# Nanobody variants against the caspase-1 CARD

The target is the caspase recruitment domain (CARD) of human caspase-1, a small helical bundle through which this protease joins inflammasomes.

Target sequence: MADKVLKEKRKLFIRSMGEGTINGLLDELLQTRVLNKEEMEKVKRENATVMDKTRALIDSVIPKGAQACQICITYICEEDSYLAGTLGLSA

Starting nanobody: QLQLVESGGGLVQAGGSMRLSCAASGFDEEAALGWHRQAPGKQRELVAKILFKYTRYDDSVKGRFTISRDNTKNTVYLQMNSLKVEDTAVYYCAALAYEGFFFAYYWGQGTQVTVSS

Predicted starting complex, target first:
């Protein structure tokens, strides 16, 4: 279910993500081991803009399955209420 | 019906241990469950959260507190060891669950934990 949500809202995620939120999200995904250190560092080093980092992050998380996607969405809902609202993830 | 009911709080001496329980009636395994706390005059803050096998702790409680979840009893626990006076707060069970269109937060009533020196 969460992987479907992330897939459906992919473009809006990429357009709406802020730099503070994406850095916090990368840290969360590393700490929960959704991403390993190599994957996290690749997103940061190989992508210059926030939009490109977001694209790489989202595309790395989706194939990891619904539980991984839910970690991502849960972080957004907990830590960035503006983004969660923009994405229609919270009321 | 969705309901969160905390239990297990009370008075404990510094250095002691306490286990909080939260019955998470009506929530499935996809709900993110957690514990927050609010000390007098402070904002409510995350203590620990659990989603599937993934856990996260506030830095102030790492190594002392453990969150766990028993899906057969639909219950989440917070084991608190090496308690300090600054851990004194009302502890709230929380759930973040998908409602078909969006995610919504649910909160329990809270249970008081008082750590005396």
């Amino acid at each position: 279910m969460a992987d479907k949500v992330l897939k459906e809202k992919r473009k809006l995620f990429i357009r709406s993500m802020g730099e503070g939120t994406i850095n916090g999200l990368l840290d969360e995904l590393l700490q929960t081991r959704v991403l390993n250190k190599e994957e996290m560092e690749k997103v940061k080093r190989e992508n210059a803009t926030v939009m490109d980092k977001t694209r790489a992050l989202i595309d790395s998380v989706i194939p990891k399955g619904a539980q991984a996607c839910q970690i991502c969405i849960t972080y957004i809902c907990e830590e960035d209420s503006y983004l969660a609202g923009t994405l229609g993830l919270s009321a | 019906q969705l309901q969160l009911v905390e239990s297990g709080g009370g008075l404990v001496q510094a250095g002691g241990s306490m286990r909080l329980s939260c019955a998470a009636s009506g929530f499935d395994e996809e709900a993110a469950l957690g514990w927050h706390r609010q000390a007098p005059g402070k904002q409510r803050e995350l203590v620990a959260k659990i989603l599937f096998k993934y856990t996260r702790y506030d830095d102030s409680v790492k190594g002392r507190f453990t969150i766990s979840r028993d899906n057969t009893k639909n219950t989440v626990y917070l084991q608190m060891n090496s308690l300090k006076v600054e851990d004194t707060a009302v502890y709230y069970c929380a759930a973040l669950a998908y409602e078909g269109f969006f995610f919504a937060y649910y909160w329990g009533q809270g249970t008081q934990v008082t750590v005396s020196s």

The site spans the target's N-terminus, a stretch from Asp27 to Val34, the helix from Ala66 to Glu78, and the tail from Gly88 to Ala91. Both chains are numbered sequentially, without an antibody numbering scheme. All structures and binding outcomes here are computed, not measured. The starting nanobody is the first lead, and each variant is built on and compared with the current lead.

## Phe102→Tyr

The edit adds a hydroxyl to CDR3's Phe102, which rests against target Ser90 and Ala91. The prediction is essentially unchanged, and the current lead stays. Tyr102 meets target Leu89 and Ala91, while binder Tyr54 gains a hydrogen bond to target Glu28 and binder Lys49 loses its salt bridge there. The tail seems to accept either ring.

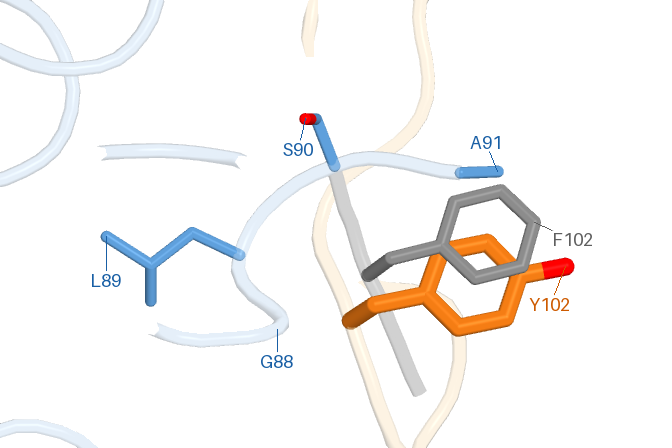
Phe102→Tyr beside target Gly88 to Ala91, with the old side chain gray, the new one orange and target residues blue. Only one of the repeated predictions is pictured each time, with dashes for its possible hydrogen bonds; the text counts only contacts that most of the models share.

## Arg56→Thr/Phe101→Thr/Phe102→Met

Arg56 in CDR2 forms a salt bridge with target Glu28 and a hydrogen bond with Gln31. In CDR3, Phe101 grazes target Gly88 and Phe102 lies along the tail. The variant underperforms in silico and is dropped. It cannot be placed reliably on the target, so losing the arginine's polar contacts is only a possible cause.

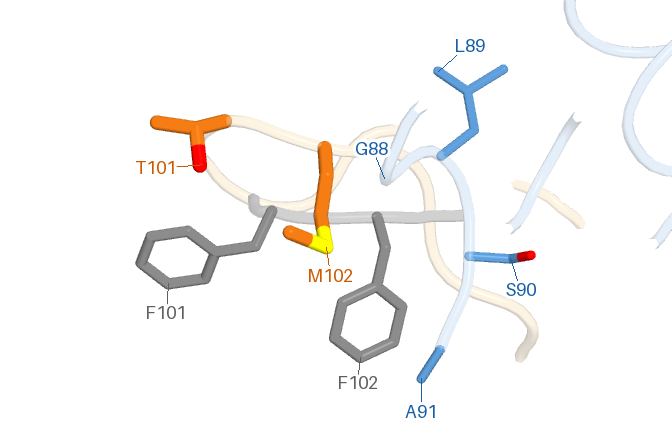
Phe102→Met and Phe101→Thr with target Gly88 to Ala91.

## Glu29→Asp/Phe52→Asp/Thr55→Ile

Glu29 in CDR1 has no stable contact. In CDR2, Phe52 leans on target Gln67 and Gln70, and Thr55 skims target Thr32. This variant comes out ahead in the prediction and becomes the current lead.

Asp29 makes a backbone hydrogen bond to target Gln67, Asp52 touches the same glutamine, and Ile55 remains peripheral. Binder Leu51 and Tyr54 now reach Gln67 too, although binder Glu30 loses its backbone bond to target Gln70. A closer fit around Gln67 may explain the gain, but no single edit can be credited.

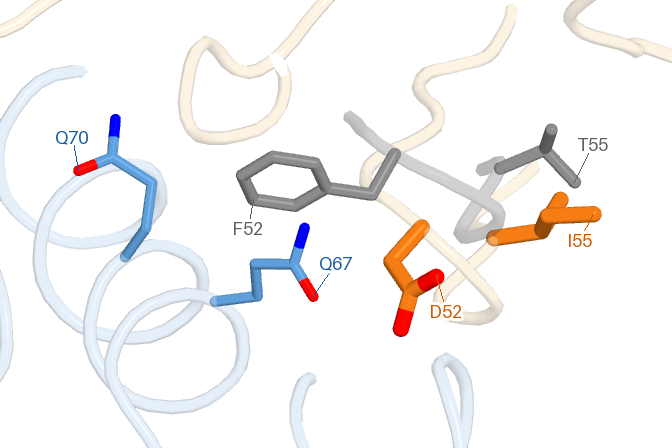
Phe52→Asp and Thr55→Ile with target Gln67 and Gln70.

## Tyr54→His

CDR2's Tyr54 nestles among target Thr32, Arg33, Val34, Gln67, Ala68 and Ile71. Histidine is predicted to weaken binding, so tyrosine stays. His54 hydrogen-bonds to the backbone of target Thr32 but keeps close packing only with Val34 and Ile71. The smaller, more polar ring probably fills this partly hydrophobic hollow less well.

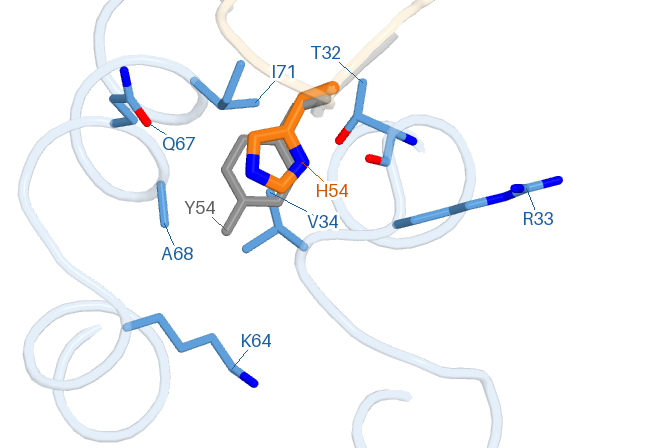
Tyr54→His among target Thr32, Arg33, Val34, Gln67, Ala68 and Ile71.

## Glu30→Asp/Asp52→His/Tyr98→Asn

One residue changes in each CDR: Glu30 touches target Met1, Asp52 target Gln67, and Tyr98 target Val5. By the model, the variant is less likely to bind, and it is set aside.

His52 gains a hydrogen bond to target Gln67, but binder Asp29 and Leu51 lose their hold on that residue. Asp30 hardly reaches the target, and Asn98 contacts target Met1 instead of Val5. These scattered losses plausibly outweigh the new bond.

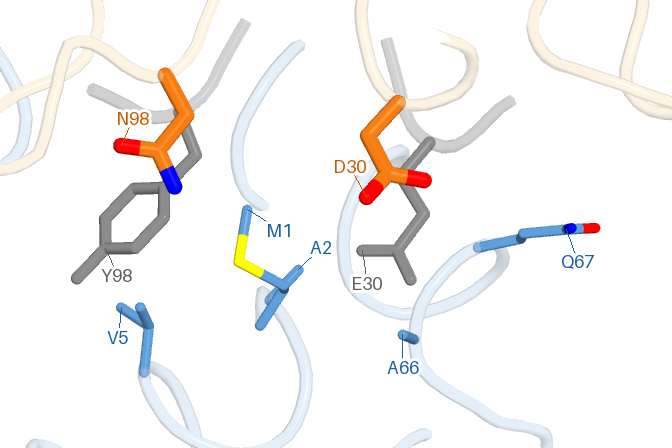
Glu30→Asp and Tyr98→Asn with target Met1, Ala2, Val5, Ala66 and Gln67.

## Arg56→Leu/Phe101→Gly/Phe102→Arg

Binder Arg56 bonds with target Glu28 and Gln31 and also touches Thr32, while Phe101 and Phe102 sit by the target's tail. The variant comes out behind the current lead in the prediction and is not kept.

Leu56 has the same neighbors but can form neither the salt bridge nor the hydrogen bond, a likely cost. Gly101 stays marginal, and Arg102 bonds to the backbone of target Ser90. Binder Leu96 also loses contact with target Gln70 and Cys77, so the cause may be shared.

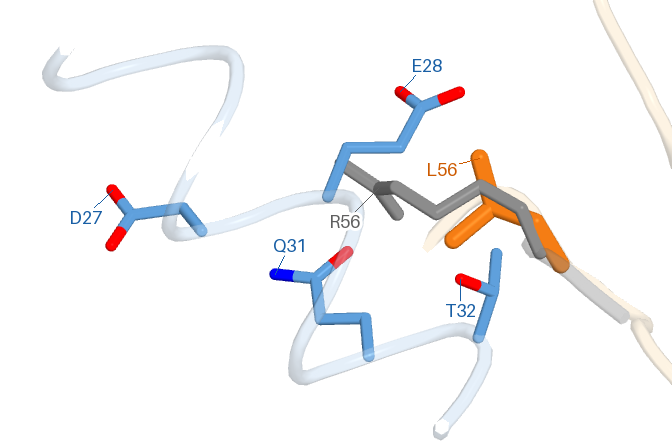
Arg56→Leu facing target Asp27, Glu28, Gln31 and Thr32.

## Leu96→Phe

Leu96 in CDR3 sits against target Thr74 and Cys77, with a backbone hydrogen bond to Gln70. Phenylalanine performs about equally in silico, leaving the current lead in place. The ring keeps those contacts and adds target Ile73, suggesting that extra hydrophobic bulk here is tolerated but brings little.

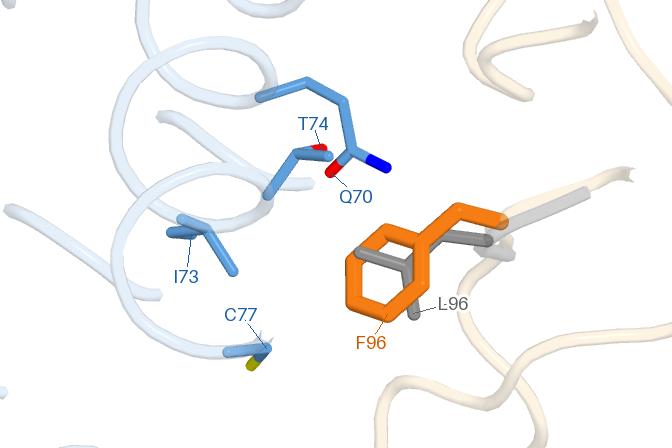
Leu96→Phe against target Gln70, Ile73, Thr74 and Cys77.

## Arg56→Lys/Leu96→Phe/Phe102→Arg

In the current lead, Arg56 engages target Glu28 and Gln31, Leu96 the helix around target Thr74, and Phe102 the tail. Together the edits are predicted to weaken binding, and none is retained.

Lys56 preserves the salt bridge but not the hydrogen bond to target Gln31. Arg102 trades packing along the tail for a bond to the backbone of target Ser90. Phe96 makes the same contacts as when it is tried alone, so suspicion falls on the other two edits.

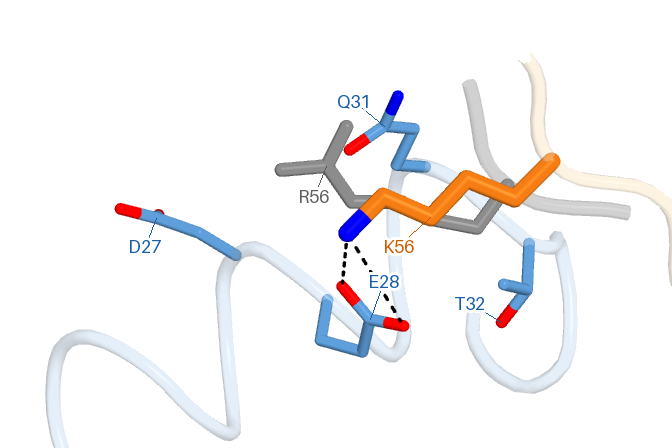
Arg56→Lys near target Asp27, Glu28, Gln31 and Thr32.

## Lys49→Arg/Ile55→Gln/Phe103→Asp

In CDR2, Lys49 forms salt bridges with target Glu28 and Glu78, and Ile55 brushes target Gln31 and Thr32. CDR3's Phe103 lodges among target Ala2, Val5, Gln70, Ile73 and Leu89, pairing backbone to backbone with Leu89. The variant is far less likely to bind, by the model, and is discarded. No dependable binding geometry emerges. Putting a carboxylate in a largely hydrophobic pocket is a plausible cause, though that edit is not isolated.

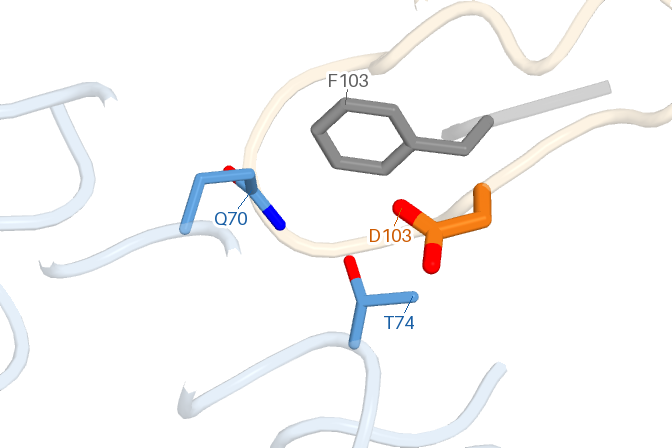
Phe103→Asp with target Gln70 and Thr74, the old binder superposed on the new pose.

## Glu30→Leu/Arg56→Lys/Tyr105→Arg

Binder Glu30 touches target Met1, Arg56 pairs with target Glu28, and CDR3's Tyr105 hydrogen-bonds to target Glu78. This combination falls far behind in the prediction, and the current lead stands. Its position on the target is too uncertain for contacts to explain the drop.

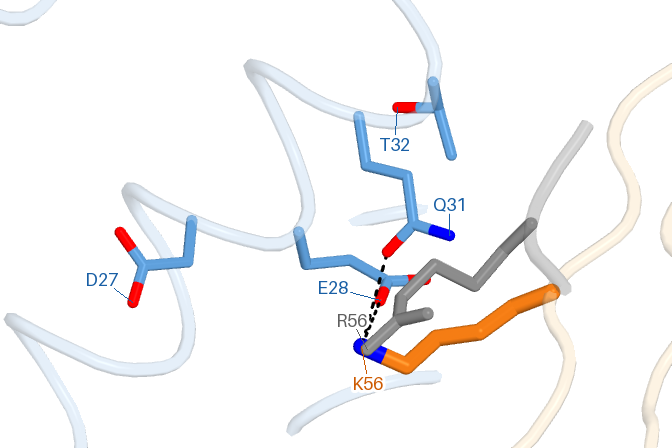
Arg56→Lys shown with target Asp27, Glu28, Gln31 and Thr32.

## Ala32→Val/Leu96→Asn/Ala104→Arg

CDR1's Ala32 and CDR3's Leu96 both meet target Thr74, while binder Ala104 has no consistent partner. The variant outperforms the current lead in silico by a wide margin and replaces it.

Val32 reaches target Gln70 as well as Thr74. Asn96 keeps the backbone bond and adds side-chain hydrogen bonds to both residues. Arg104 still makes no lasting contact. An amide suits this polar patch of helix and may drive the gain, but the three edits are only tested together.

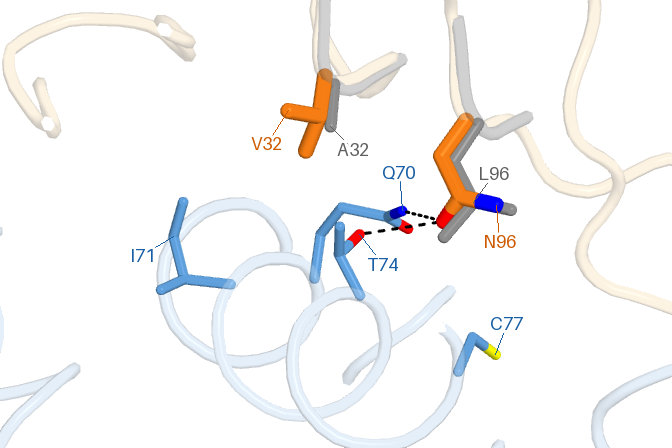
Leu96→Asn and Ala32→Val against target Gln70, Ile71, Thr74 and Cys77.

## Val32→Gln/Asn96→Thr/Tyr98→Val

Binder Val32 and Asn96 engage target Gln70 and Thr74, and Tyr98 covers target Met1 and Val5. The variant comes out about level in the prediction and is not adopted.

Gln32 and Thr96 both hydrogen-bond to target Thr74. Val98 touches target Ile73 and makes a backbone bond to Gln70, while binder Phe101 picks up target Val5, Glu8 and Lys9. A different polar arrangement apparently serves the helix about as well.

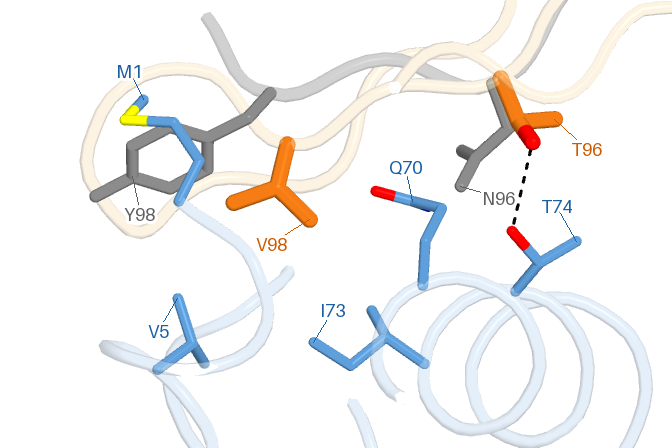
Tyr98→Val and Asn96→Thr with target Met1, Val5, Gly-free helix residues Gln70 and Ile73, and Thr74.

## Phe101→Gly

The edit removes the ring of CDR3's Phe101, a residue in only glancing contact with target Gly88. It is predicted to strengthen binding, giving a new current lead. The contacts are unchanged and do not explain why. Glycine may ease the loop's turn.

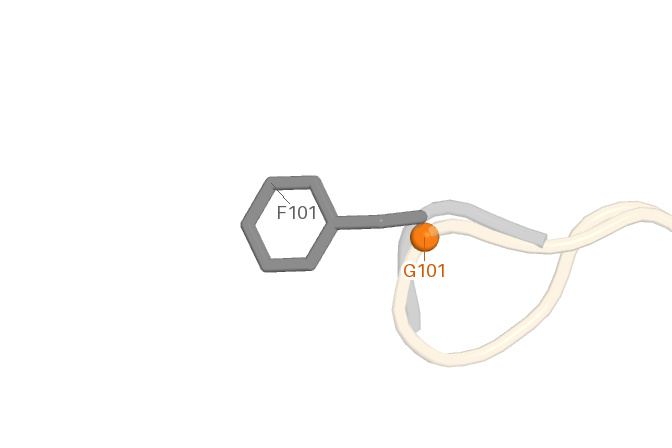
Phe101→Gly, with no target residue near enough to draw.

## Asp28→Ser/Phe102→His/Phe103→Trp

Binder Asp28 in CDR1 has no regular contact, Phe102 lies on target Ser90 and Ala91, and Phe103 fills the pocket by target Ile73. By the model, the variant is about as likely to bind, so the current lead is kept.

Ser28 remains free, and His102 adds target Leu89. Trp103 retains the pocket contacts and hydrogen-bonds to target Gln70, while binder Tyr98 loses target Val5. Both CDR3 positions seem to accommodate other aromatic rings.

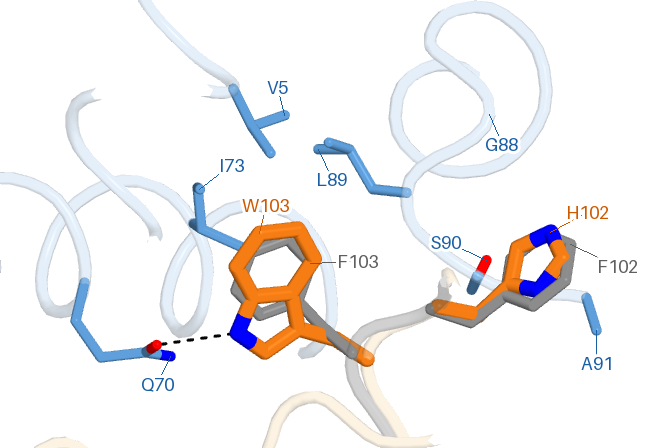
Phe103→Trp and Phe102→His with target Val5, Gln70, Ile73 and Gly88 to Ala91.

## The resulting design

The best design carries Glu29→Asp/Ala32→Val/Phe52→Asp/Thr55→Ile/Leu96→Asn/Phe101→Gly/Ala104→Arg. It comes out far ahead of the start in the prediction, with a confidently modelled interface.

Final sequence: QLQLVESGGGLVQAGGSMRLSCAASGFDDEAVLGWHRQAPGKQRELVAKILDKYIRYDDSVKGRFTISRDNTKNTVYLQMNSLKVEDTAVYYCAANAYEGGFFRYYWGQGTQVTVSS

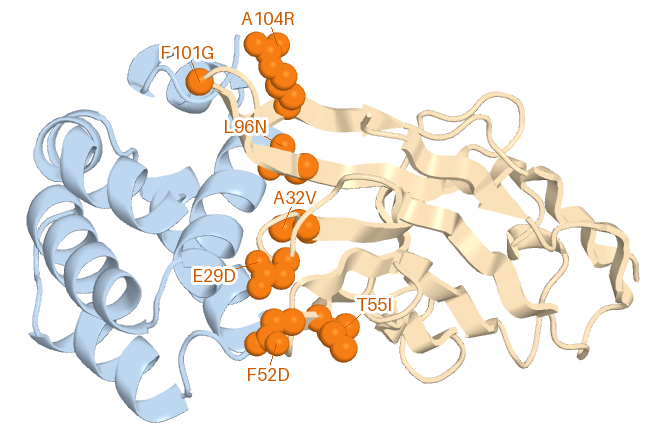
The final complex, with the target pale blue, the binder pale orange and side chains that differ from the start as orange spheres.

## What this target wants from a binder

The predictions favor two large aromatic anchors: binder Tyr54 between target Val34 and Ile71, and Phe or Trp at binder position 103, whose backbone pairs with target Leu89. Between them, the target helix suits polar partners, with Asn96 bonding to target Gln70 and Thr74, supported by Val32. Binder Asp29 and Asp52, introduced together, meet target Gln67. The binder's Lys49, Arg56 and Tyr105 complement the target's acidic Glu28 and Glu78. Near the tail, glycine is favored over phenylalanine at binder position 101, and Phe, Tyr or His fits at 102.

The predictions argue against shrinking Tyr54 to histidine and show no benefit from a larger hydrophobe at 96. Evidence from combined edits also cautions against replacing Arg56 or Tyr105, removing the ring at 102, or placing a negative charge at 103.